# Shaping a minibinder for a DUF814 domain

A phenylalanine at the very end of the chain is the most distinctive residue of this site, on a DUF814 domain-containing protein from Lentisphaerota. The binder is a helical miniprotein of 90 residues.

Target sequence: MWVYPLPQGWMAYAGKTDADNDLLSCSFARKTDYWFHAHAVPGSHVILRGPENCAPDRMLLELAAGIAAWHSKARHSGSCNVDCTLAVNVSKPPGAPPGTVSLSRSRLLKVKPGLWVDSAAPELF

Starting binder: SRRGAEEFRRELRELFRSFVRDLAELRDSGLDEREFLMAFSDLLQDYVRQFRRLRAEVSSAEKERLYEEKRQEMEAALREFVQEIEARFQ

In silico complex, binder last:
Amino acid sequence: MWVYPLPQGWMAYAGKTDADNDLLSCSFARKTDYWFHAHAVPGSHVILRGPENCAPDRMLLELAAGIAAWHSKARHSGSCNVDCTLAVNVSKPPGAPPGTVSLSRSRLLKVKPGLWVDSAAPELF
Amino acid sequence: SRRGAEEFRRELRELFRSFVRDLAELRDSGLDEREFLMAFSDLLQDYVRQFRRLRAEVSSAEKERLYEEKRQEMEAALREFVQEIEARFQ
């Protein structure tokens, strides 16, 4: 499990394995968390969680999407489409293999793959 | 005032020590991965909230310096703890 502190008390959690992805998407996620996965390519599931009753701004969504793209087969592309939805919209179909989920709705964010926490890292506190 | 800055320094030090203690207790808790991550998320949100409340007490250059120094220490402790999480839950 990769853990990424983000600005203003936000955290991103990325799965290293299919078992991690199931744990994040099916057990760890709360209904108000955001879920991310690089569109149509193998990659980590990413959960974005923040303070109670706070919605993430566009920058936080793009940071989390960048993490998902970084932990995907699209890591070295110049840009990557990333599925983004509320975790409540993510479900595990009966009999689905580990790491496989279904989305009832999502939107695409186009981002550059990257761990922006490794450069001029956003201040968590 | 000097008294105000000394009180502010003490508040910052106490918060940092509490943060480090609570991280250590979580590390040694024996929780499974799901429960560990849930507890970590709640602990962090609580300390971010407490630390940011202290930002409102920054009323001088000395207090600003103290606040920034402690912020860096808080972030360093957190980053070390995250490395331990990543090693534990491969």
């Amino acid at each position: 499990m990769w853990v990424y502190p983000l600005p203003q008390g936000w955290m991103a959690y990325a799965g290293k394995t299919d078992a991690d992805n199931d744990l994040l998407s099916c057990s760890f996620a709360r209904k108000t968390d955001y879920w991310f996965h690089a569109h149509a390519v193998p990659g980590s599931h990413v959960i974005l969680r923040g303070p109670e009753n706070c919605a993430p701004d566009r920058m936080l969504l793009e940071l989390a999407a960048g993490i998902a793209a970084w932990h995907s087969k699209a890591r070295h592309s110049g840009s990557c489409n990333v599925d983004c939805t509320l975790a409540v919209n993510v479900s595990k179909p009966p009999g689905a293999p580990p790491g496989t989920v279904s989305l009832s709705r999502s939107r695409l964010l186009k981002v550059k793959p990257g761990l922006w926490v490794d450069s001029a890292a956003p201040e968590l506190f | 005032s000097r008294r105000g800055a000394e009180e502010f320094r003490r508040e910052l030090r106490e918060l940092f020590r509490s943060f480090v203690r609570d991280l250590a207790e979580l590390r040694d808790s024996g929780l499974d991965e799901r429960e560990f991550l849930m507890a970590f998320s709640d602990l962090l949100q609580d300390y971010v909230r407490q630390f940011r409340r202290l930002r409102a007490e920054v009323s001088s250059a000395e207090k600003e310096r103290l606040y920034e120094e402690k912020r860096q220490e808080m972030e360093a402790a957190l980053r070390e703890f995250v490395q331990e999480i990543e090693a534990r839950f491969q």

Every structure here, and every gain, loss or tie, is computed rather than measured. Each mutant is compared with the baseline, the best design up to that point.

## 1. L37K/L78Q

Problem: Binder L37, in helix 2, rests on target M1, Y13 and F28. Binder L78, in helix 3, meets target P5 and L124. What does L37K/L78Q do?

Solution: Computed binding goes down sharply, and the mutant cannot be placed reliably. Polar side chains probably suit these greasy patches poorly, though either edit could be responsible.

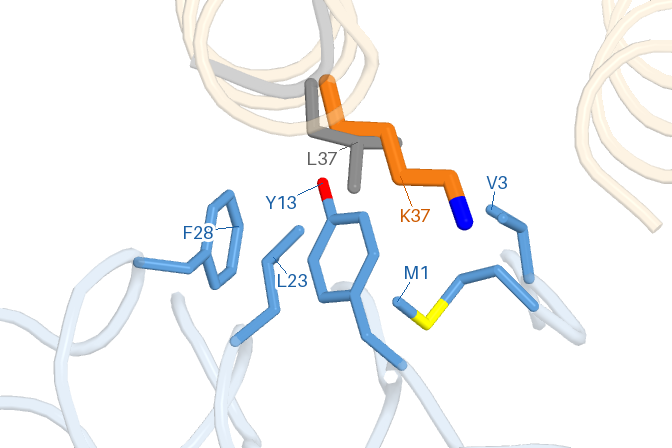
L37K is laid onto the baseline's pose near target M1, Y13 and F28, with the old side chain gray, the new one orange and target residues blue. Each close-up shows one of several predicted models, with close polar atoms joined by dashes; a bond that most other predictions lack is treated as absent in the text.

## 2. E33M/R34K

Problem: Binder E33 touches target L23 near the like-charged D20, while binder R34 lies against target S27 and hydrogen-bonds to its backbone. How does E33M/R34K fare?

Solution: Predicted affinity is higher, and this becomes the baseline. M33 reaches target M1, and K34 lies on L23 and S27. Trading charge repulsion for nonpolar contact may help, but the edits are not tested separately.

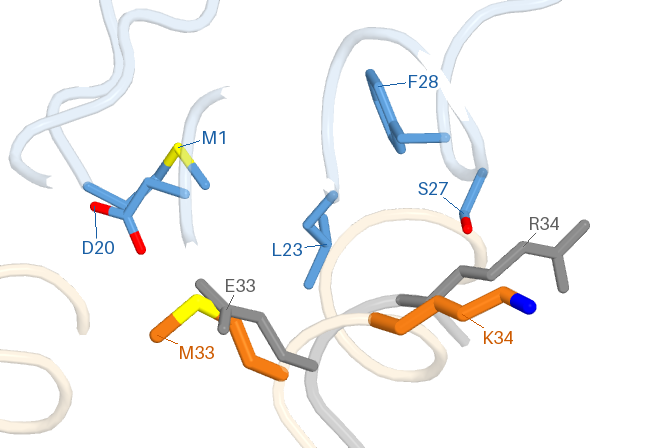
E33M/R34K is shown with target M1, D20, L23 and S27.

## 3. M38F/Q45M

Problem: Binder M38 sits on target F28, and binder Q45 hydrogen-bonds to the backbone of target G50. What follows from M38F/Q45M?

Solution: The mutant is predicted to bind far more weakly. F38 keeps the F28 contact, while M45 touches G9 and cannot replace the hydrogen bond. That loss, or the bulky ring, may be the cost.

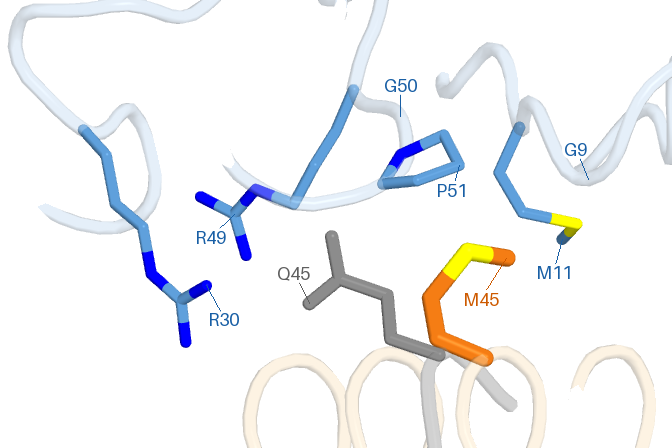
Q45M appears among target G9, R30 and G50.

## 4. F19I/R71A

Problem: Binder F19, in helix 1, and R71, in helix 3, both contact target F125. R71 also forms a salt bridge with target E123. What happens with F19I/R71A?

Solution: The predicted effect is strongly negative. I19 has no lasting contact, and A71 only grazes L124. The smaller side chains probably leave the target's tail less well held.

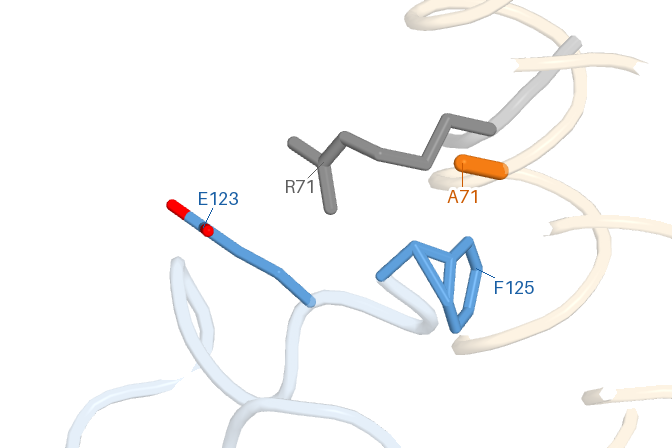
R71A is drawn beside target E123 and F125.

## 5. R52H

Problem: Binder R52 lies along target Q8 and hydrogen-bonds to its backbone. How does R52H compare?

Solution: Computed binding goes down. H52 touches F125 instead, and binder S41 loses its contacts with target F28 and R49. Histidine may be too short to take over arginine's role.

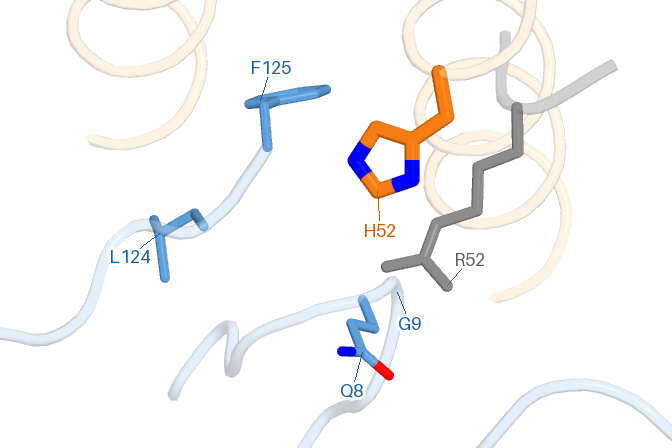
R52H is shown near target Q8 and F125.

## 6. Q45S/F89I

Problem: Binder Q45 bonds to the target's G50 backbone, and F89, near the binder's end, brushes target M1. What comes of Q45S/F89I?

Solution: This is expected to be a weaker binder. I89 gains packing and a backbone hydrogen bond with M1, but S45 only skims P51 and E52. Serine probably cannot reach G50.

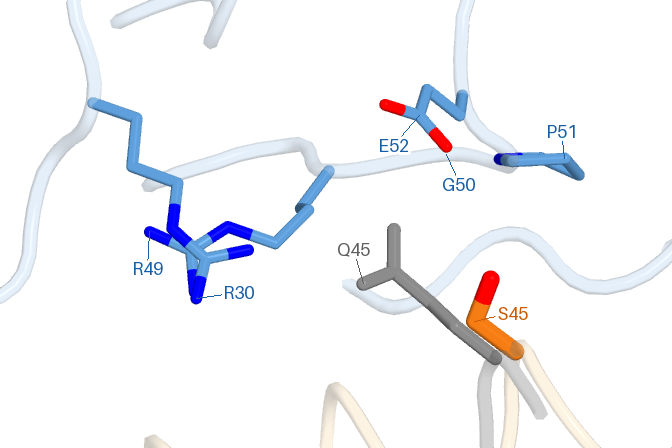
Q45S appears with target G50, P51 and E52.

## 7. Y47S/R71L

Problem: Binder Y47 lightly touches target F125, while binder R71 contacts F125 and pairs with target E123. What does Y47S/R71L change?

Solution: Predicted affinity is lower. L71 keeps F125 but loses the salt bridge, and S47 makes no stable contact. Binder F19 and F51 also lose F125, suggesting a looser pocket around that ring.

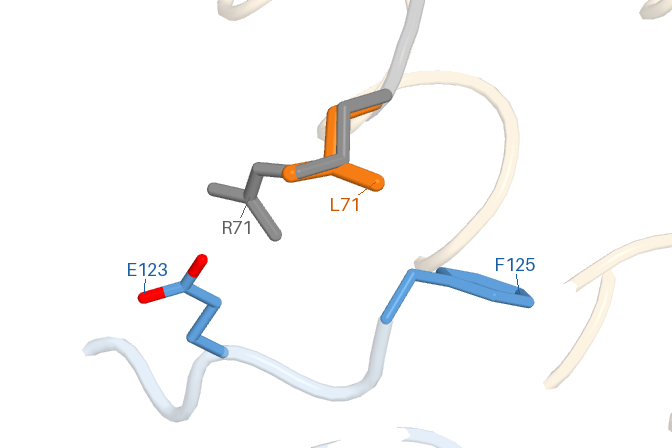
R71L is drawn with target E123 and F125.

## 8. L37V/M38F

Problem: Binder L37 spans target M1, Y13 and F28, and binder M38 shares F28. What is the effect of L37V/M38F?

Solution: Computed binding drops steeply, with no dependable pose. Valine may underfill the patch or phenylalanine may crowd it, but there are no contacts to settle the matter.

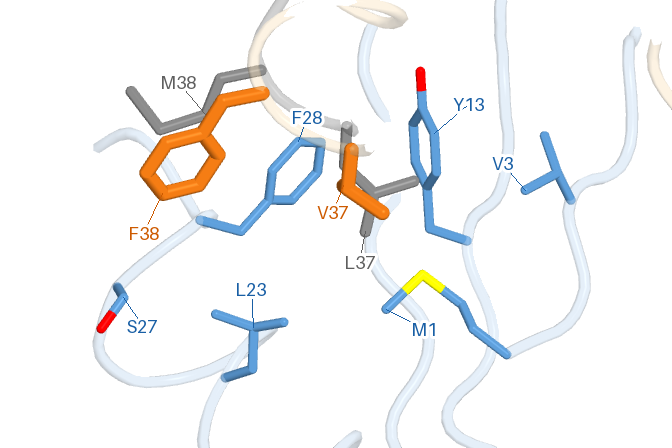
L37V/M38F is shown near target M1, Y13 and F28.

## 9. F8L/Q45E

Problem: Binder F8 has no regular target contact, and binder Q45 bonds to the target's G50 backbone. How does F8L/Q45E do?

Solution: A much weaker binder is expected. L8 stays clear of the target, and E45 exchanges the G50 bond for a salt bridge with R30. Glutamate cannot donate a hydrogen bond as glutamine does, which may matter more than the new pairing.

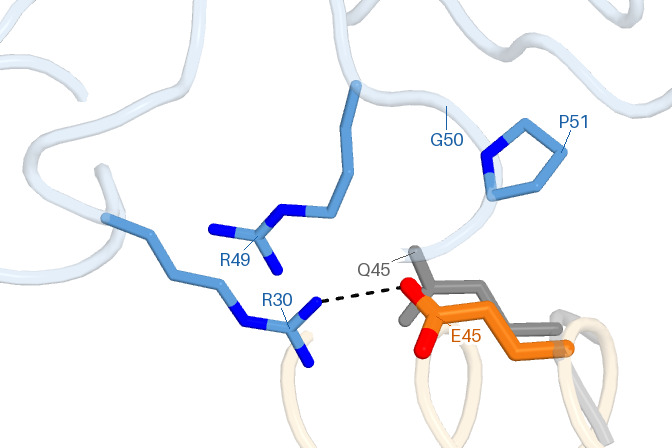
Q45E appears beside target R30 and G50.

## 10. K34N/E75Y

Problem: Binder K34 lies on target L23 and S27. Binder E75 contacts target E123, L124 and F125, bonding to the backbone of the last two. What results from K34N/E75Y?

Solution: Predicted affinity is about the same, so the baseline stays. N34 keeps L23, and Y75 shifts to P5, A121 and P122. New packing may offset the lost hydrogen bonds.

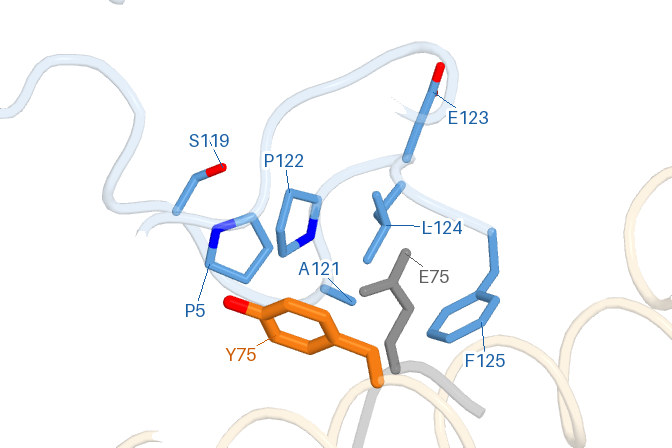
E75Y is shown with target P5, A121, P122 and L124.

## 11. V48H

Problem: Binder V48, in helix 2, touches target G9, L124 and F125. What does V48H bring?

Solution: The mutant is predicted to bind more tightly and becomes the baseline. H48 contacts Q8, G9, P51 and F125, and takes over the Q8 backbone hydrogen bond from binder R52. A ring that both packs and hydrogen-bonds seems to suit this loop.

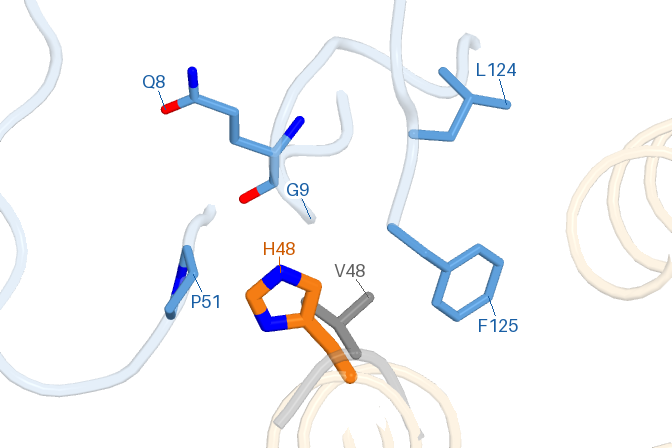
V48H is drawn among target Q8, G9, P51 and F125.

## 12. F19L/R71F

Problem: Binder F19 meets target F125, and binder R71 lies against target E123 and F125. How does F19L/R71F turn out?

Solution: Predicted affinity is far lower. Neither new residue keeps hold of the target, and binder H48 loses Q8. Being hydrophobic is apparently not enough around F125; shape and reach likely count too.

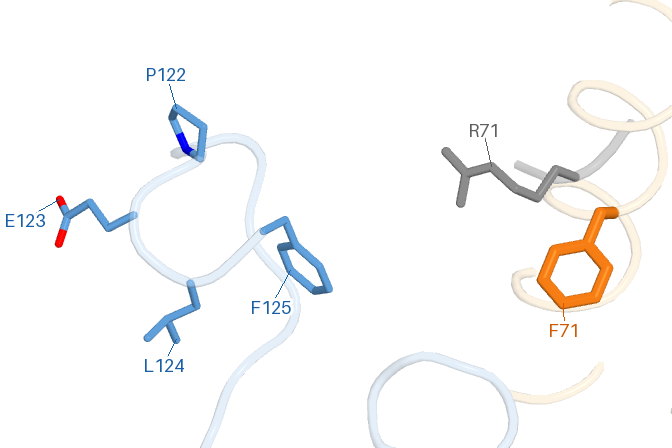
R71F appears near target E123 and F125.

## 13. L37M

Problem: Binder L37 nestles against target M1, Y13 and F28. What about L37M?

Solution: Computed binding goes down. M37 touches the same residues, so the contacts do not explain the drop. Branched leucine may fit more snugly than flexible methionine.

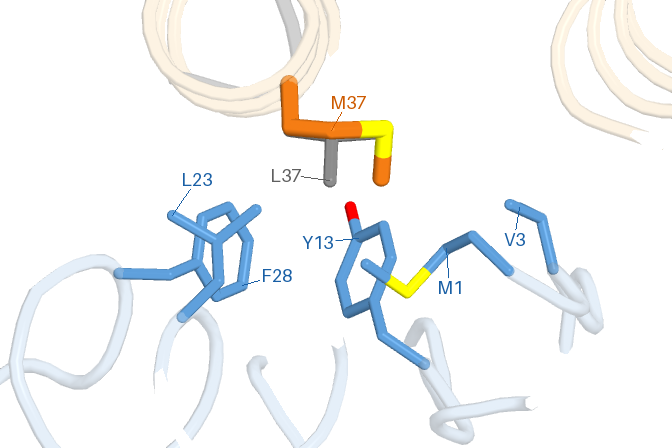
L37M is shown with target M1, Y13 and F28.

## 14. M74L/E75D

Problem: Binder M74 rests on target F125. Binder E75 contacts target E123 through F125 and bonds to the L124 backbone. What does M74L/E75D yield?

Solution: The predicted effect is positive, making this the baseline. L74 keeps F125, D75 bonds to the backbone of both L124 and F125, and binder R79 gains a bond to the P122 backbone. The pair may seat the tail better, though neither edit can be credited alone.

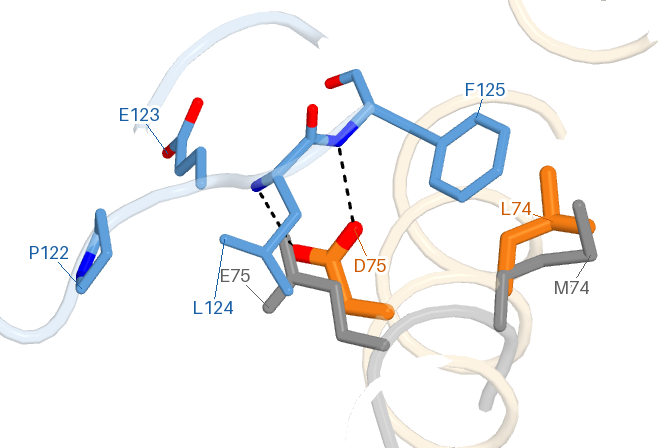
M74L/E75D is drawn with target P122, L124 and F125.

## 15. M38I/Q90S

Problem: Binder M38 leans on target F28, and the binder's terminal Q90 grazes target K16. What follows from M38I/Q90S?

Solution: Computed binding is essentially unchanged, and the baseline stands. I38 and S90 keep those contacts, though binder H48 loses F125. A similarly sized nonpolar side chain seems acceptable at 38.

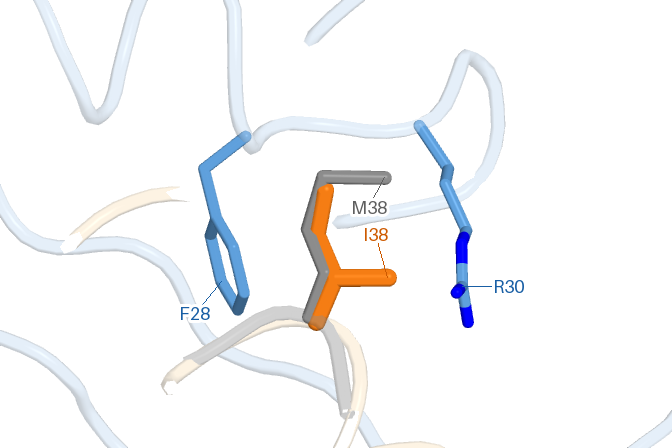
M38I appears beside target F28 and R30.

## 16. F8L/E57H

Problem: Neither F8 nor E57 of the binder consistently touches the target. How does F8L/E57H compare?

Solution: The predicted effect is neutral, and the edits are not kept. Both positions remain off the interface. This suggests that Q45E, rather than F8L, drove the loss in mutant 9.

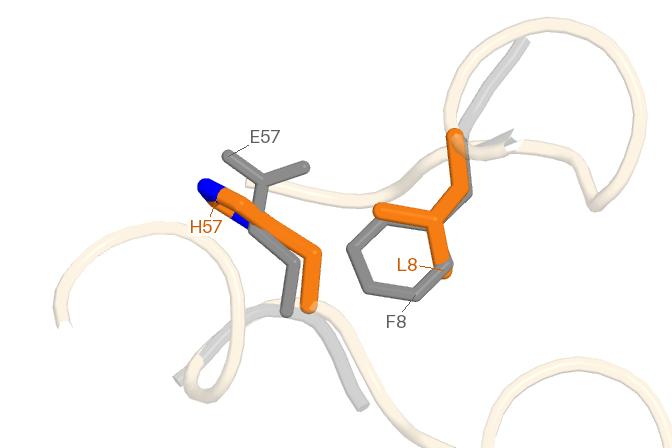
F8L/E57H is shown with no target residue near enough to draw.

## 17. L37N/M38E

Problem: Binder L37 covers target M1, Y13 and F28, with binder M38 also on F28. What happens with L37N/M38E?

Solution: The mutant is expected to be a far weaker binder and has no trustworthy pose. Burying an amide and a charge against this nonpolar patch is probably costly.

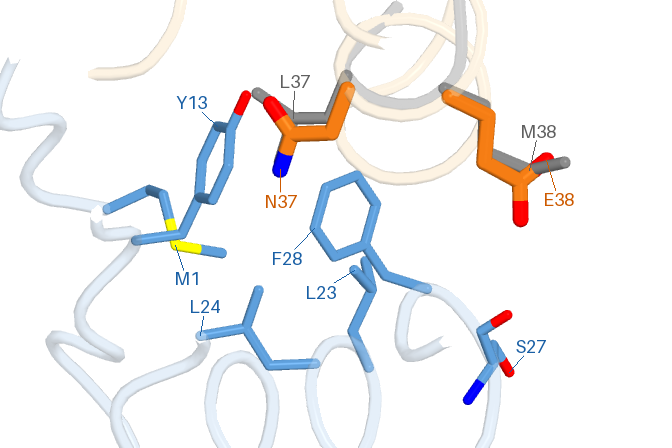
L37N/M38E is laid onto the baseline's pose near target M1, Y13 and F28.

## The resulting design

The best design is mutant 14, which carries E33M/R34K/V48H/M74L/E75D. Its predicted affinity is far higher than that of the starting binder, and its interface is modelled with confidence.

Final binder: SRRGAEEFRRELRELFRSFVRDLAELRDSGLDMKEFLMAFSDLLQDYHRQFRRLRAEVSSAEKERLYEEKRQELDAALREFVQEIEARFQ

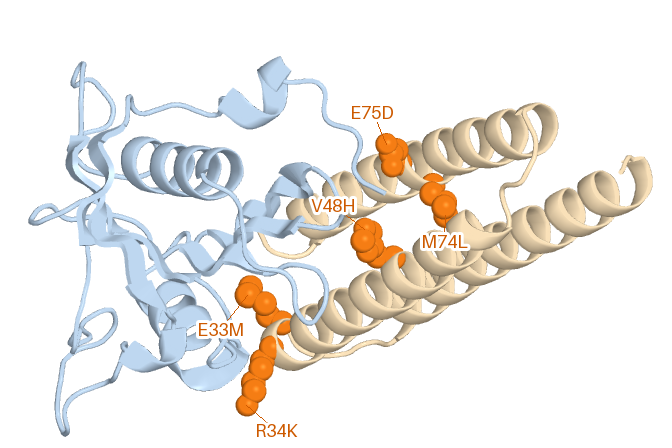
The whole complex shows the target in pale blue and the binder in pale orange, with side chains that differ from the start as orange spheres.

## What this target wants

At the target's M1, Y13, L23 and F28 patch, the predictions favor nonpolar binder residues: leucine at 37, methionine or isoleucine at 38, and methionine at 33, tested together with K34. Mid-interface, they favor side chains that can donate hydrogen bonds to the target's backbone, with Q45 reaching G50 and H48 reaching Q8.

Around target F125, they favor a pocket of binder F19, H48, F51, R71, L74 and L78. Binder R71 also pairs with target E123, while binder D75 and R79 hold the tail's backbone.

Predicted binding falls in every mutant that replaces binder L37, Q45 or R71, and in those carrying M38F or R52H or replacing F19, though most of these edits come in pairs. Above all, the predictions argue against polar residues on the greasy patch and against giving up the G50 hydrogen bond, even for a salt bridge.